# Fitting a minibinder to a glutamate synthase domain-containing protein

How can a small helical protein grip a surface that is only partly greasy? This site, on a glutamate synthase domain-containing protein from Candidatus Roizmanbacteria, mixes leucine and aromatic rings with threonines, asparagines and an arginine. A binder must cover the nonpolar parts without stranding the polar groups. All structures and effects here are a model's predictions, plausible but untested.

Target sequence: MAPQYNPYKAKNSEEKALAEAFAKVQTTQESLNLLRDLLTPKELEEFGRRFEIAKLLETTDMSYEAIAKKMKTSTTTVTRVALWLNNGSGGYKKVLDRLEKV

Starting binder, 68 residues: GLRELLKEIRELIEELIDEKRRESLMKILEKLERIAEEEEDDEEVQEEVEEILEELLEMVKEFLEQEQ

A model of the two together, with the target as the first chain:
Amino acid sequence: MAPQYNPYKAKNSEEKALAEAFAKVQTTQESLNLLRDLLTPKELEEFGRRFEIAKLLETTDMSYEAIAKKMKTSTTTVTRVALWLNNGSGGYKKVLDRLEKV
Amino acid sequence: GLRELLKEIRELIEELIDEKRRESLMKILEKLERIAEEEEDDEEVQEEVEEILEELLEMVKEFLEQEQ
Repeated sequence: MAPQYNPYKAKNSEEKALAEAFAKVQTTQESLNLLRDLLTPKELEEFGRRFEIAKLLETTDMSYEAIAKKMKTSTTTVTRVALWLNNGSGGYKKVLDRLEKV
Repeated sequence: GLRELLKEIRELIEELIDEKRRESLMKILEKLERIAEEEEDDEEVQEEVEEILEELLEMVKEFLEQEQ
């Protein structure tokens, strides 16, 4: 049946305003600039790694161990991404689906 | 501790009605359990696994509420 996910509800007005700001971003460069302003370099690197892991999980047959090695991280991190990709709020799935529809 | 958290999550997953969701979540739990066993002496891994298990616990509780 339809995809099962638990949509996230913002806990406060600040989270909602941030989400609304991201919804108004129109280009890759605008997204990069906002992410760079909000996140430390380490955070940006880690979040980029998590997104690539989600993409590999969705689009390849690679094992968790192979993905962890490729992304220079742990199978624990890959498992965390898999949990959220398949059972989270639908955020990864929605974006990955859009990237595939070119 | 970690063993009690694993037991609690397993019991809650078994209560889920949606079979596909139950199977998907149980596979994740089993992978986390194996990681914790294999890296028993690695405190950083134990802490990471516990964090993920707490996230999983909250997800399962939310799914159970939805099935009400």

The binder faces the site with helices 2 and 3. Every substitution is in the binder, and each mutant is compared with the working design, the best one so far.

## L56R

Binder L56, in helix 3, rests against target L83. What happens if it becomes arginine?

The substitution is predicted to diminish binding sharply, and L56 stays. No reliable pose emerges, probably because a long, charged side chain suits this nonpolar contact poorly.

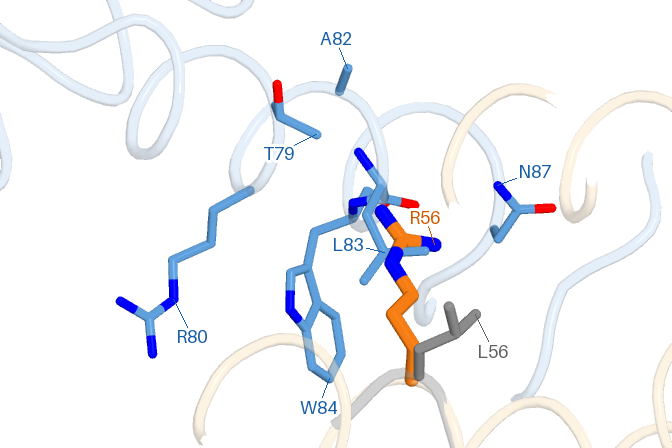
L56R, overlaid on the earlier pose near target L83, with the old side chain gray, the new one orange and target residues blue. Each close-up shows one of several predicted models, with close polar atoms joined by dashes; the text follows the consensus of the predictions, so the two can differ.

## M59I+F63H

In helix 3, M59 lies against target L83, W84 and N87, while F63 touches N87. How do isoleucine and histidine compare?

Together they are expected to help, and both enter the working design. I59 keeps methionine's partners, and H63 hydrogen-bonds to the target's N87 backbone, which phenylalanine's ring cannot do. Either substitution could account for the gain.

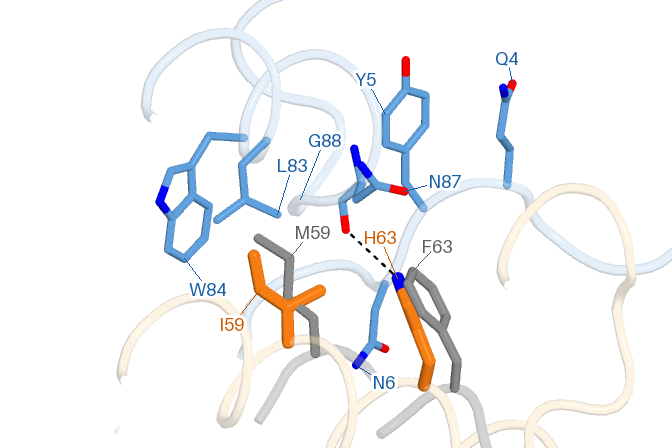
M59I+F63H beside target L83, W84 and N87.

## L32I+E48P

L32 in helix 2 meets target T79; E48 in helix 3 touches T76 and hydrogen-bonds to T77. What do isoleucine and proline do here?

Predicted binding diminishes, so neither is kept. I32 only grazes target T79, and P48 scarcely reaches T76 and R80. Looser packing and the lost hydrogen bond may both contribute.

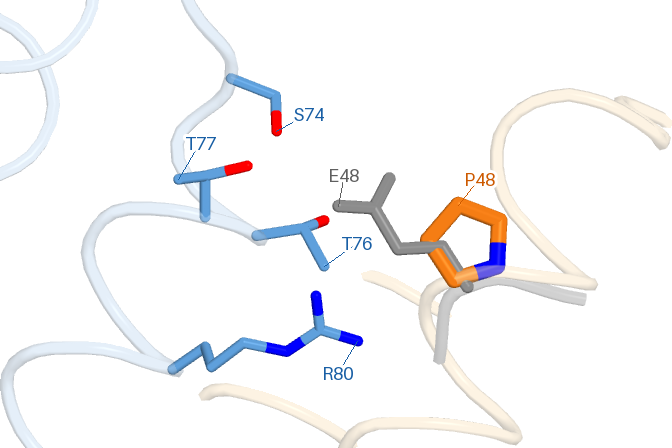
E48P near target T76, T77 and R80.

## R3K+E62D

Binder R3, in helix 1, has no lasting target contact, while E62 in helix 3 makes a backbone hydrogen bond with target N6. Do these charge-preserving swaps matter?

Binding is expected to stay about the same, as does the working design. K3 also lacks steady contact, and D62 still lies against target N6.

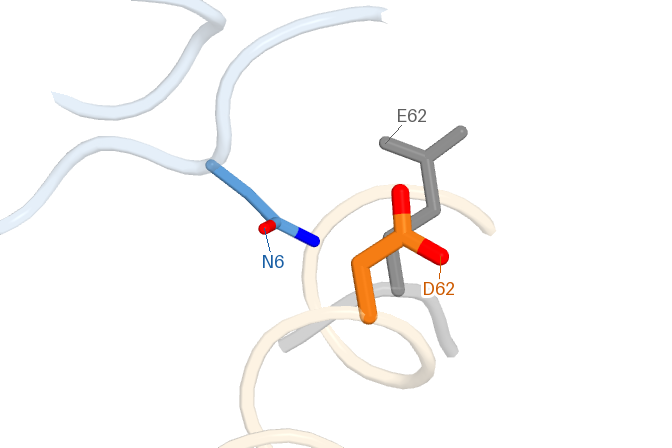
E62D beside target N6.

## K31S+E55I

K31 in helix 2 leans on target Y64. E55 in helix 3 forms a salt bridge with target R80 and both touches and hydrogen-bonds to W84. What follows from serine and isoleucine?

This pair is expected to hurt and is dropped. S31 keeps target Y64 and hydrogen-bonds to T79, while I55 contacts L83 and W84. Losing glutamate's polar bonds is a plausible cost, though the substitutions are not separated.

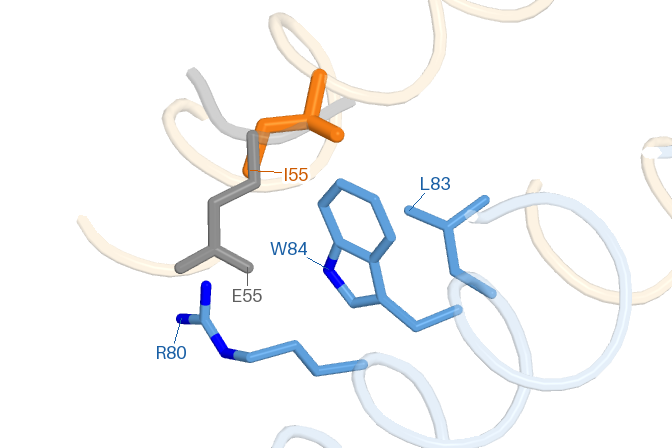
E55I with target R80, L83 and W84.

## I35V+L56Y

I35 in helix 2 covers target T76, and L56 meets L83. What if the first shrinks and the second grows?

A large loss of binding is predicted, and both are discarded. V35 merely brushes target T75 and T76. Y56 still touches L83, but binder S24 loses its hydrogen bond to target N87, suggesting that the bulky ring may shift the helices.

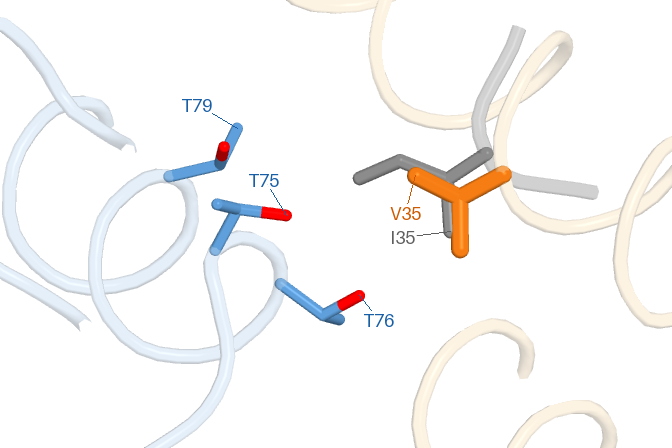
I35V near target T75, T76 and T79.

## E62N

E62 has its backbone hydrogen bond with target N6. How does a shorter, neutral amide fare?

E62N is predicted to boost binding and joins the working design. N62 lies against target P7 and hydrogen-bonds to Y8, while binder Q66 picks up target Y5. Since the similarly sized aspartate gave no gain alongside R3K, the amide probably matters more than shortening alone.

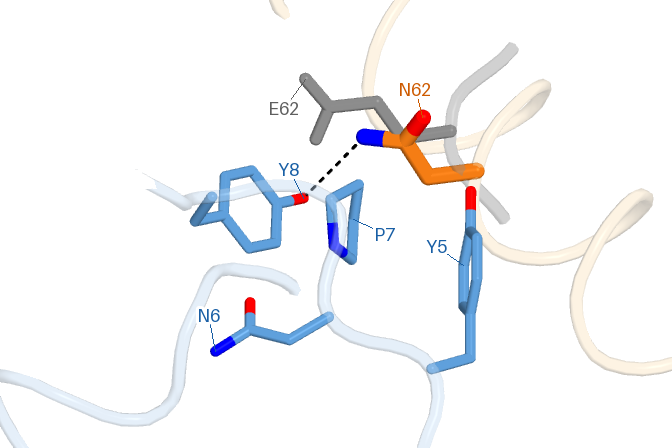
E62N beside target N6, P7 and Y8.

## E48D+N62Q

E48 touches target T76, and N62 engages P7 and Y8. What comes of shortening one and lengthening the other by a carbon?

The model expects this to hurt, so E48 and N62 remain. D48 hardly reaches target T76, Q62 switches to N6, and binder H63 trades its bond to the target's N87 backbone for one to N6. Reach may matter at either position.

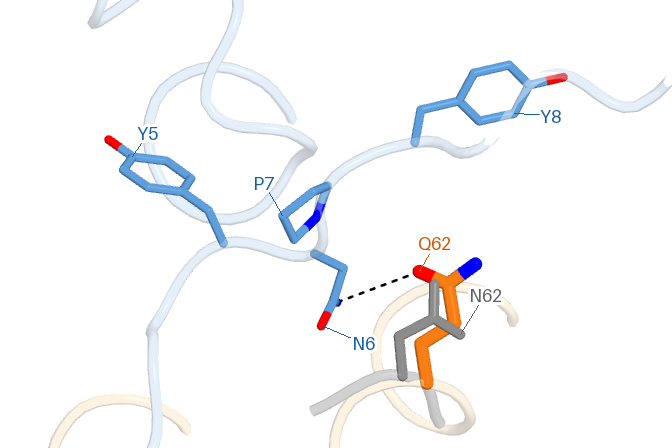
N62Q among target Y5, N6, P7 and Y8.

## R21E+L56Y

R21 in helix 2 only skims target N87, while L56 sits on L83. How does a charge reversal combine with tyrosine?

Predicted binding falls steeply, and the mutant is set aside. E21 grazes target Q4 and Y56 keeps L83, but binder S24 again loses its bond to N87. The recurrence points toward tyrosine, although it is never tested alone.

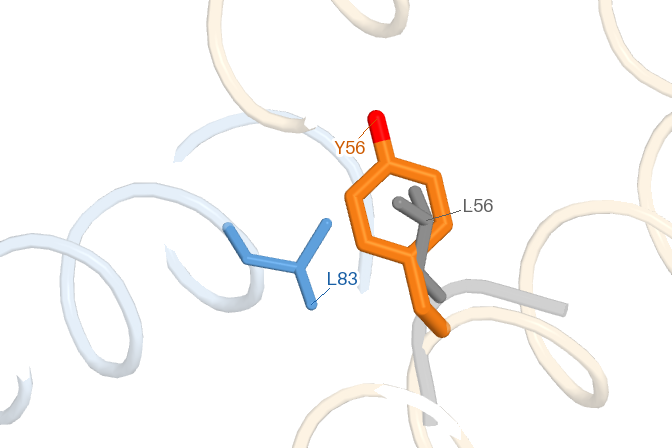
L56Y against target L83.

## I59A

I59 spans target L83, W84 and N87. What does trimming it to a methyl group do?

Trimming is expected to hurt, and isoleucine is retained. A59 makes only glancing contact with target Y8, L83 and N87, probably leaving this patch underfilled.

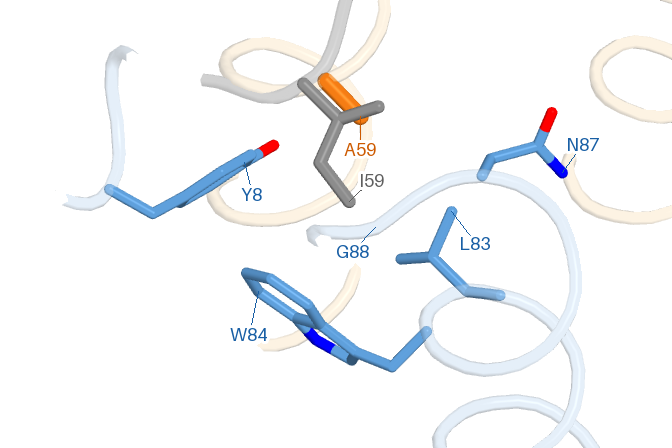
I59A near target L83, W84 and N87.

## L25R

L25 in helix 2 lies against target N87. How does arginine fare beside this polar partner?

It is predicted to diminish binding greatly, so leucine stays. R25 hydrogen-bonds to target N87 and the Q4 backbone, but binder N62 and H63 lose their bonds to the target. Charge may be unwelcome here even when it finds partners.

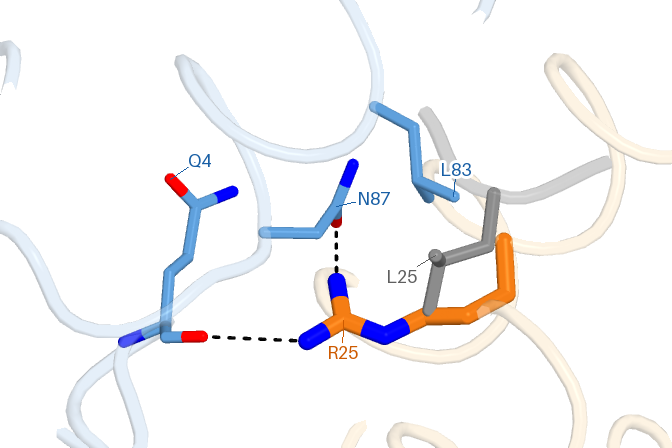
L25R with target Q4, L83 and N87.

## I35L+E48I

I35 and E48 both touch target T76. What is the effect of leucine and isoleucine there?

The pair is expected to hurt badly and is not adopted. Both new residues still touch T76, so the contacts do not explain the loss.

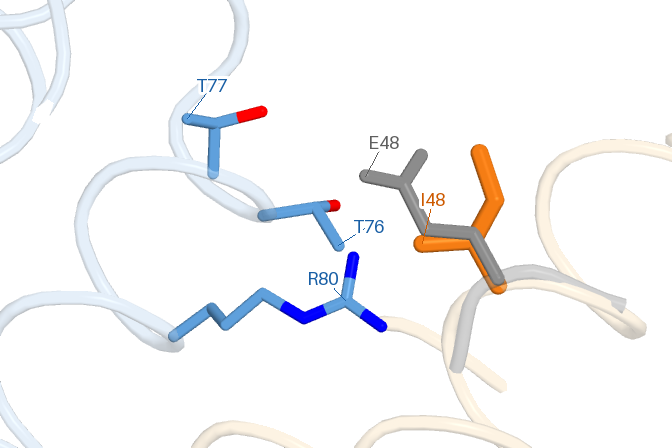
E48I near target T76, T77 and R80.

## L32V+E48N

L32 covers target T79, and E48 meets T76. How do shorter side chains perform?

Weaker binding is predicted, leaving the working design unchanged. V32 and N48 barely reach those same threonines, so either may be too short.

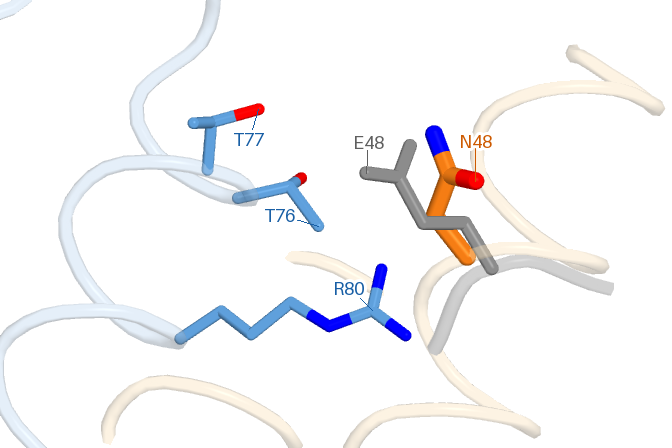
E48N near target T76, T77 and R80.

## L25E

Position 25 still holds leucine against target N87. What about a negative charge?

Glutamate is predicted to diminish binding severely and is rejected. E25 still touches N87, but with both charges faring poorly, the position likely needs a nonpolar side chain.

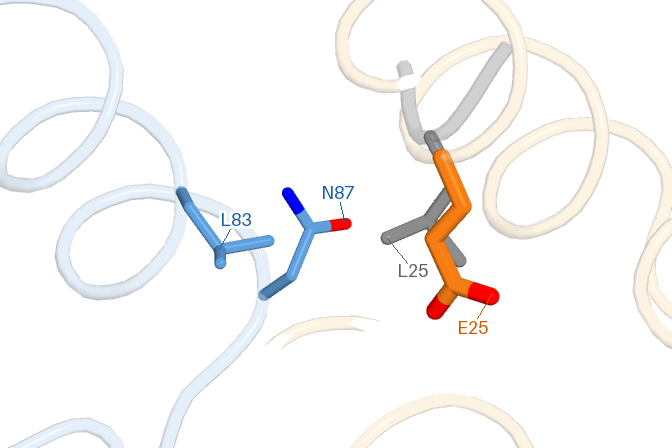
L25E beside target L83 and N87.

## V49F+E58F

In helix 3, V49 brushes target T76, and E58 brushes Y8 and W84. What do two aromatic rings bring?

They are expected to hurt, and neither is carried forward. F58 settles against target W84, F49 finds no steady partner, and binder N62 shifts its hydrogen bond from target Y8 to Y5. The rings may disturb more than they add.

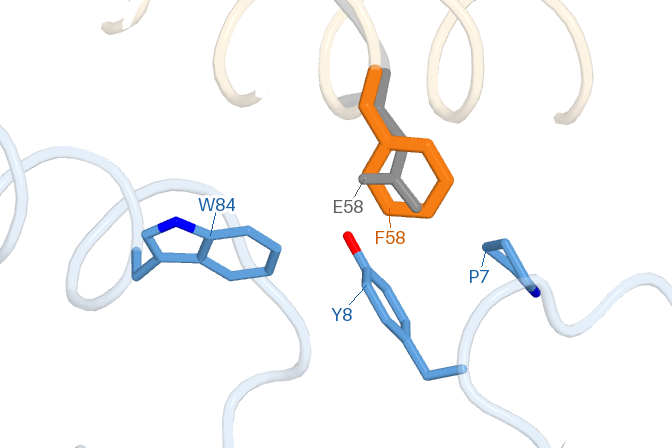
E58F near target P7, Y8 and W84.

## I28S+I52V

I28 in helix 2 contacts target T79, A82 and L83; I52 in helix 3 contacts T76 and R80. What happens when both get smaller?

This mutant is predicted to boost binding and becomes the working design. S28 only skims target T79 and L83, and V52 keeps R80. Meanwhile, binder I35 gains target T75, and binder E48 hydrogen-bonds to target S74. Less bulk may let the helices seat better, though neither substitution can be credited alone.

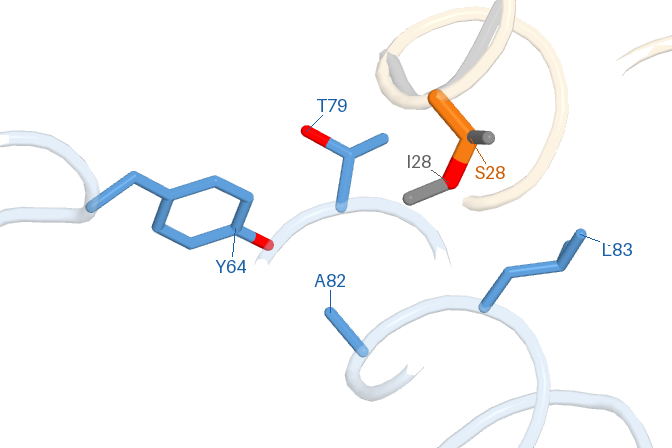
I28S near target T79, A82 and L83.

## E4A

Binder E4, in helix 1, makes no steady contact with the target. Does alanine change anything?

Little change in binding is expected, and E4 is kept. A4 likewise stays clear of the interface.

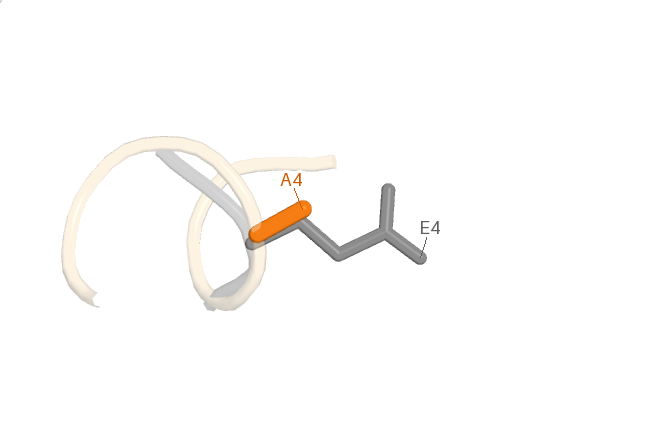
E4A, with no target residue near enough to show.

## K31E+E65I

K31 rests on target Y64, while E65 in helix 3 has no lasting partner. What do glutamate and isoleucine offer?

Predicted binding is essentially unchanged, and the working design stands. E31 touches target Y64 and T79, and I65 reaches Y5, so added contact need not bring a gain.

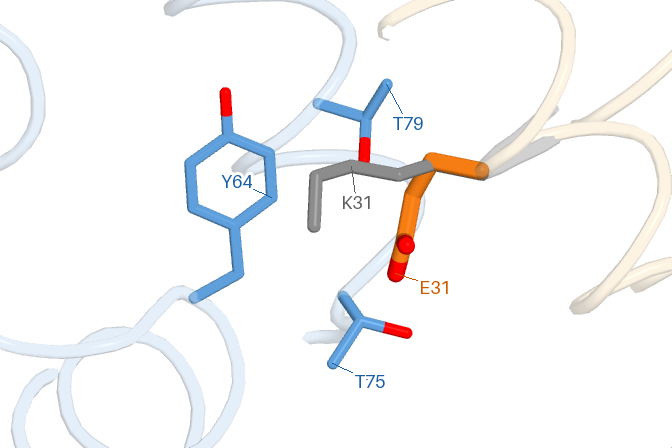
K31E near target Y64, T75 and T79.

## The resulting design

The best design carries I28S+I52V+M59I+E62N+F63H. It is predicted to bind far better than the start, with a confidently modelled interface.

Final sequence: GLRELLKEIRELIEELIDEKRRESLMKSLEKLERIAEEEEDDEEVQEEVEEVLEELLEIVKNHLEQEQ

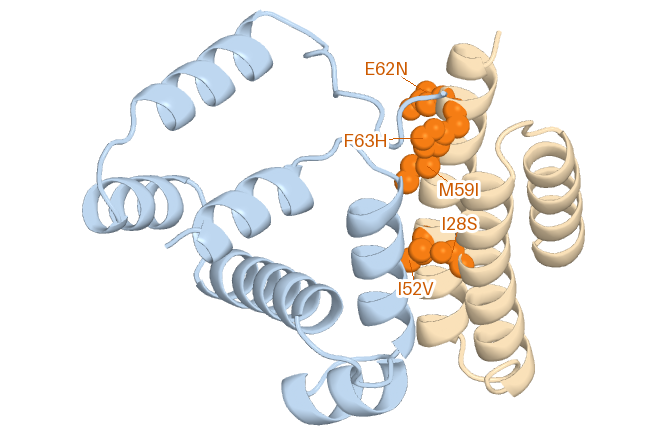
The final complex, with the target pale blue, the binder pale orange and the substituted side chains as orange spheres.

## What this target wants

The predictions favor an aliphatic center: binder L56 on target L83, I59 across L83, W84 and N87, and L25 against N87. Binder L32 and I35 cover target T79, T75 and T76, while smaller residues at 28 and 52 are favored as a pair.

Polar residues complete the modelled interface. Binder E51 and E55 pair with target R80, E55 also bonds to W84, and E48 bonds to S74 and T77. Binder S24 and H63 hydrogen-bond to target N87, and asparagine suits position 62, finally resting on target N6.

The predictions argue against charge at 25, arginine or tyrosine at 56, and alanine at 59. Every mutant replacing L32, I35, E48 or E55 also fares worse, though each carries a second substitution. Extra contacts are no substitute for side chains that fit.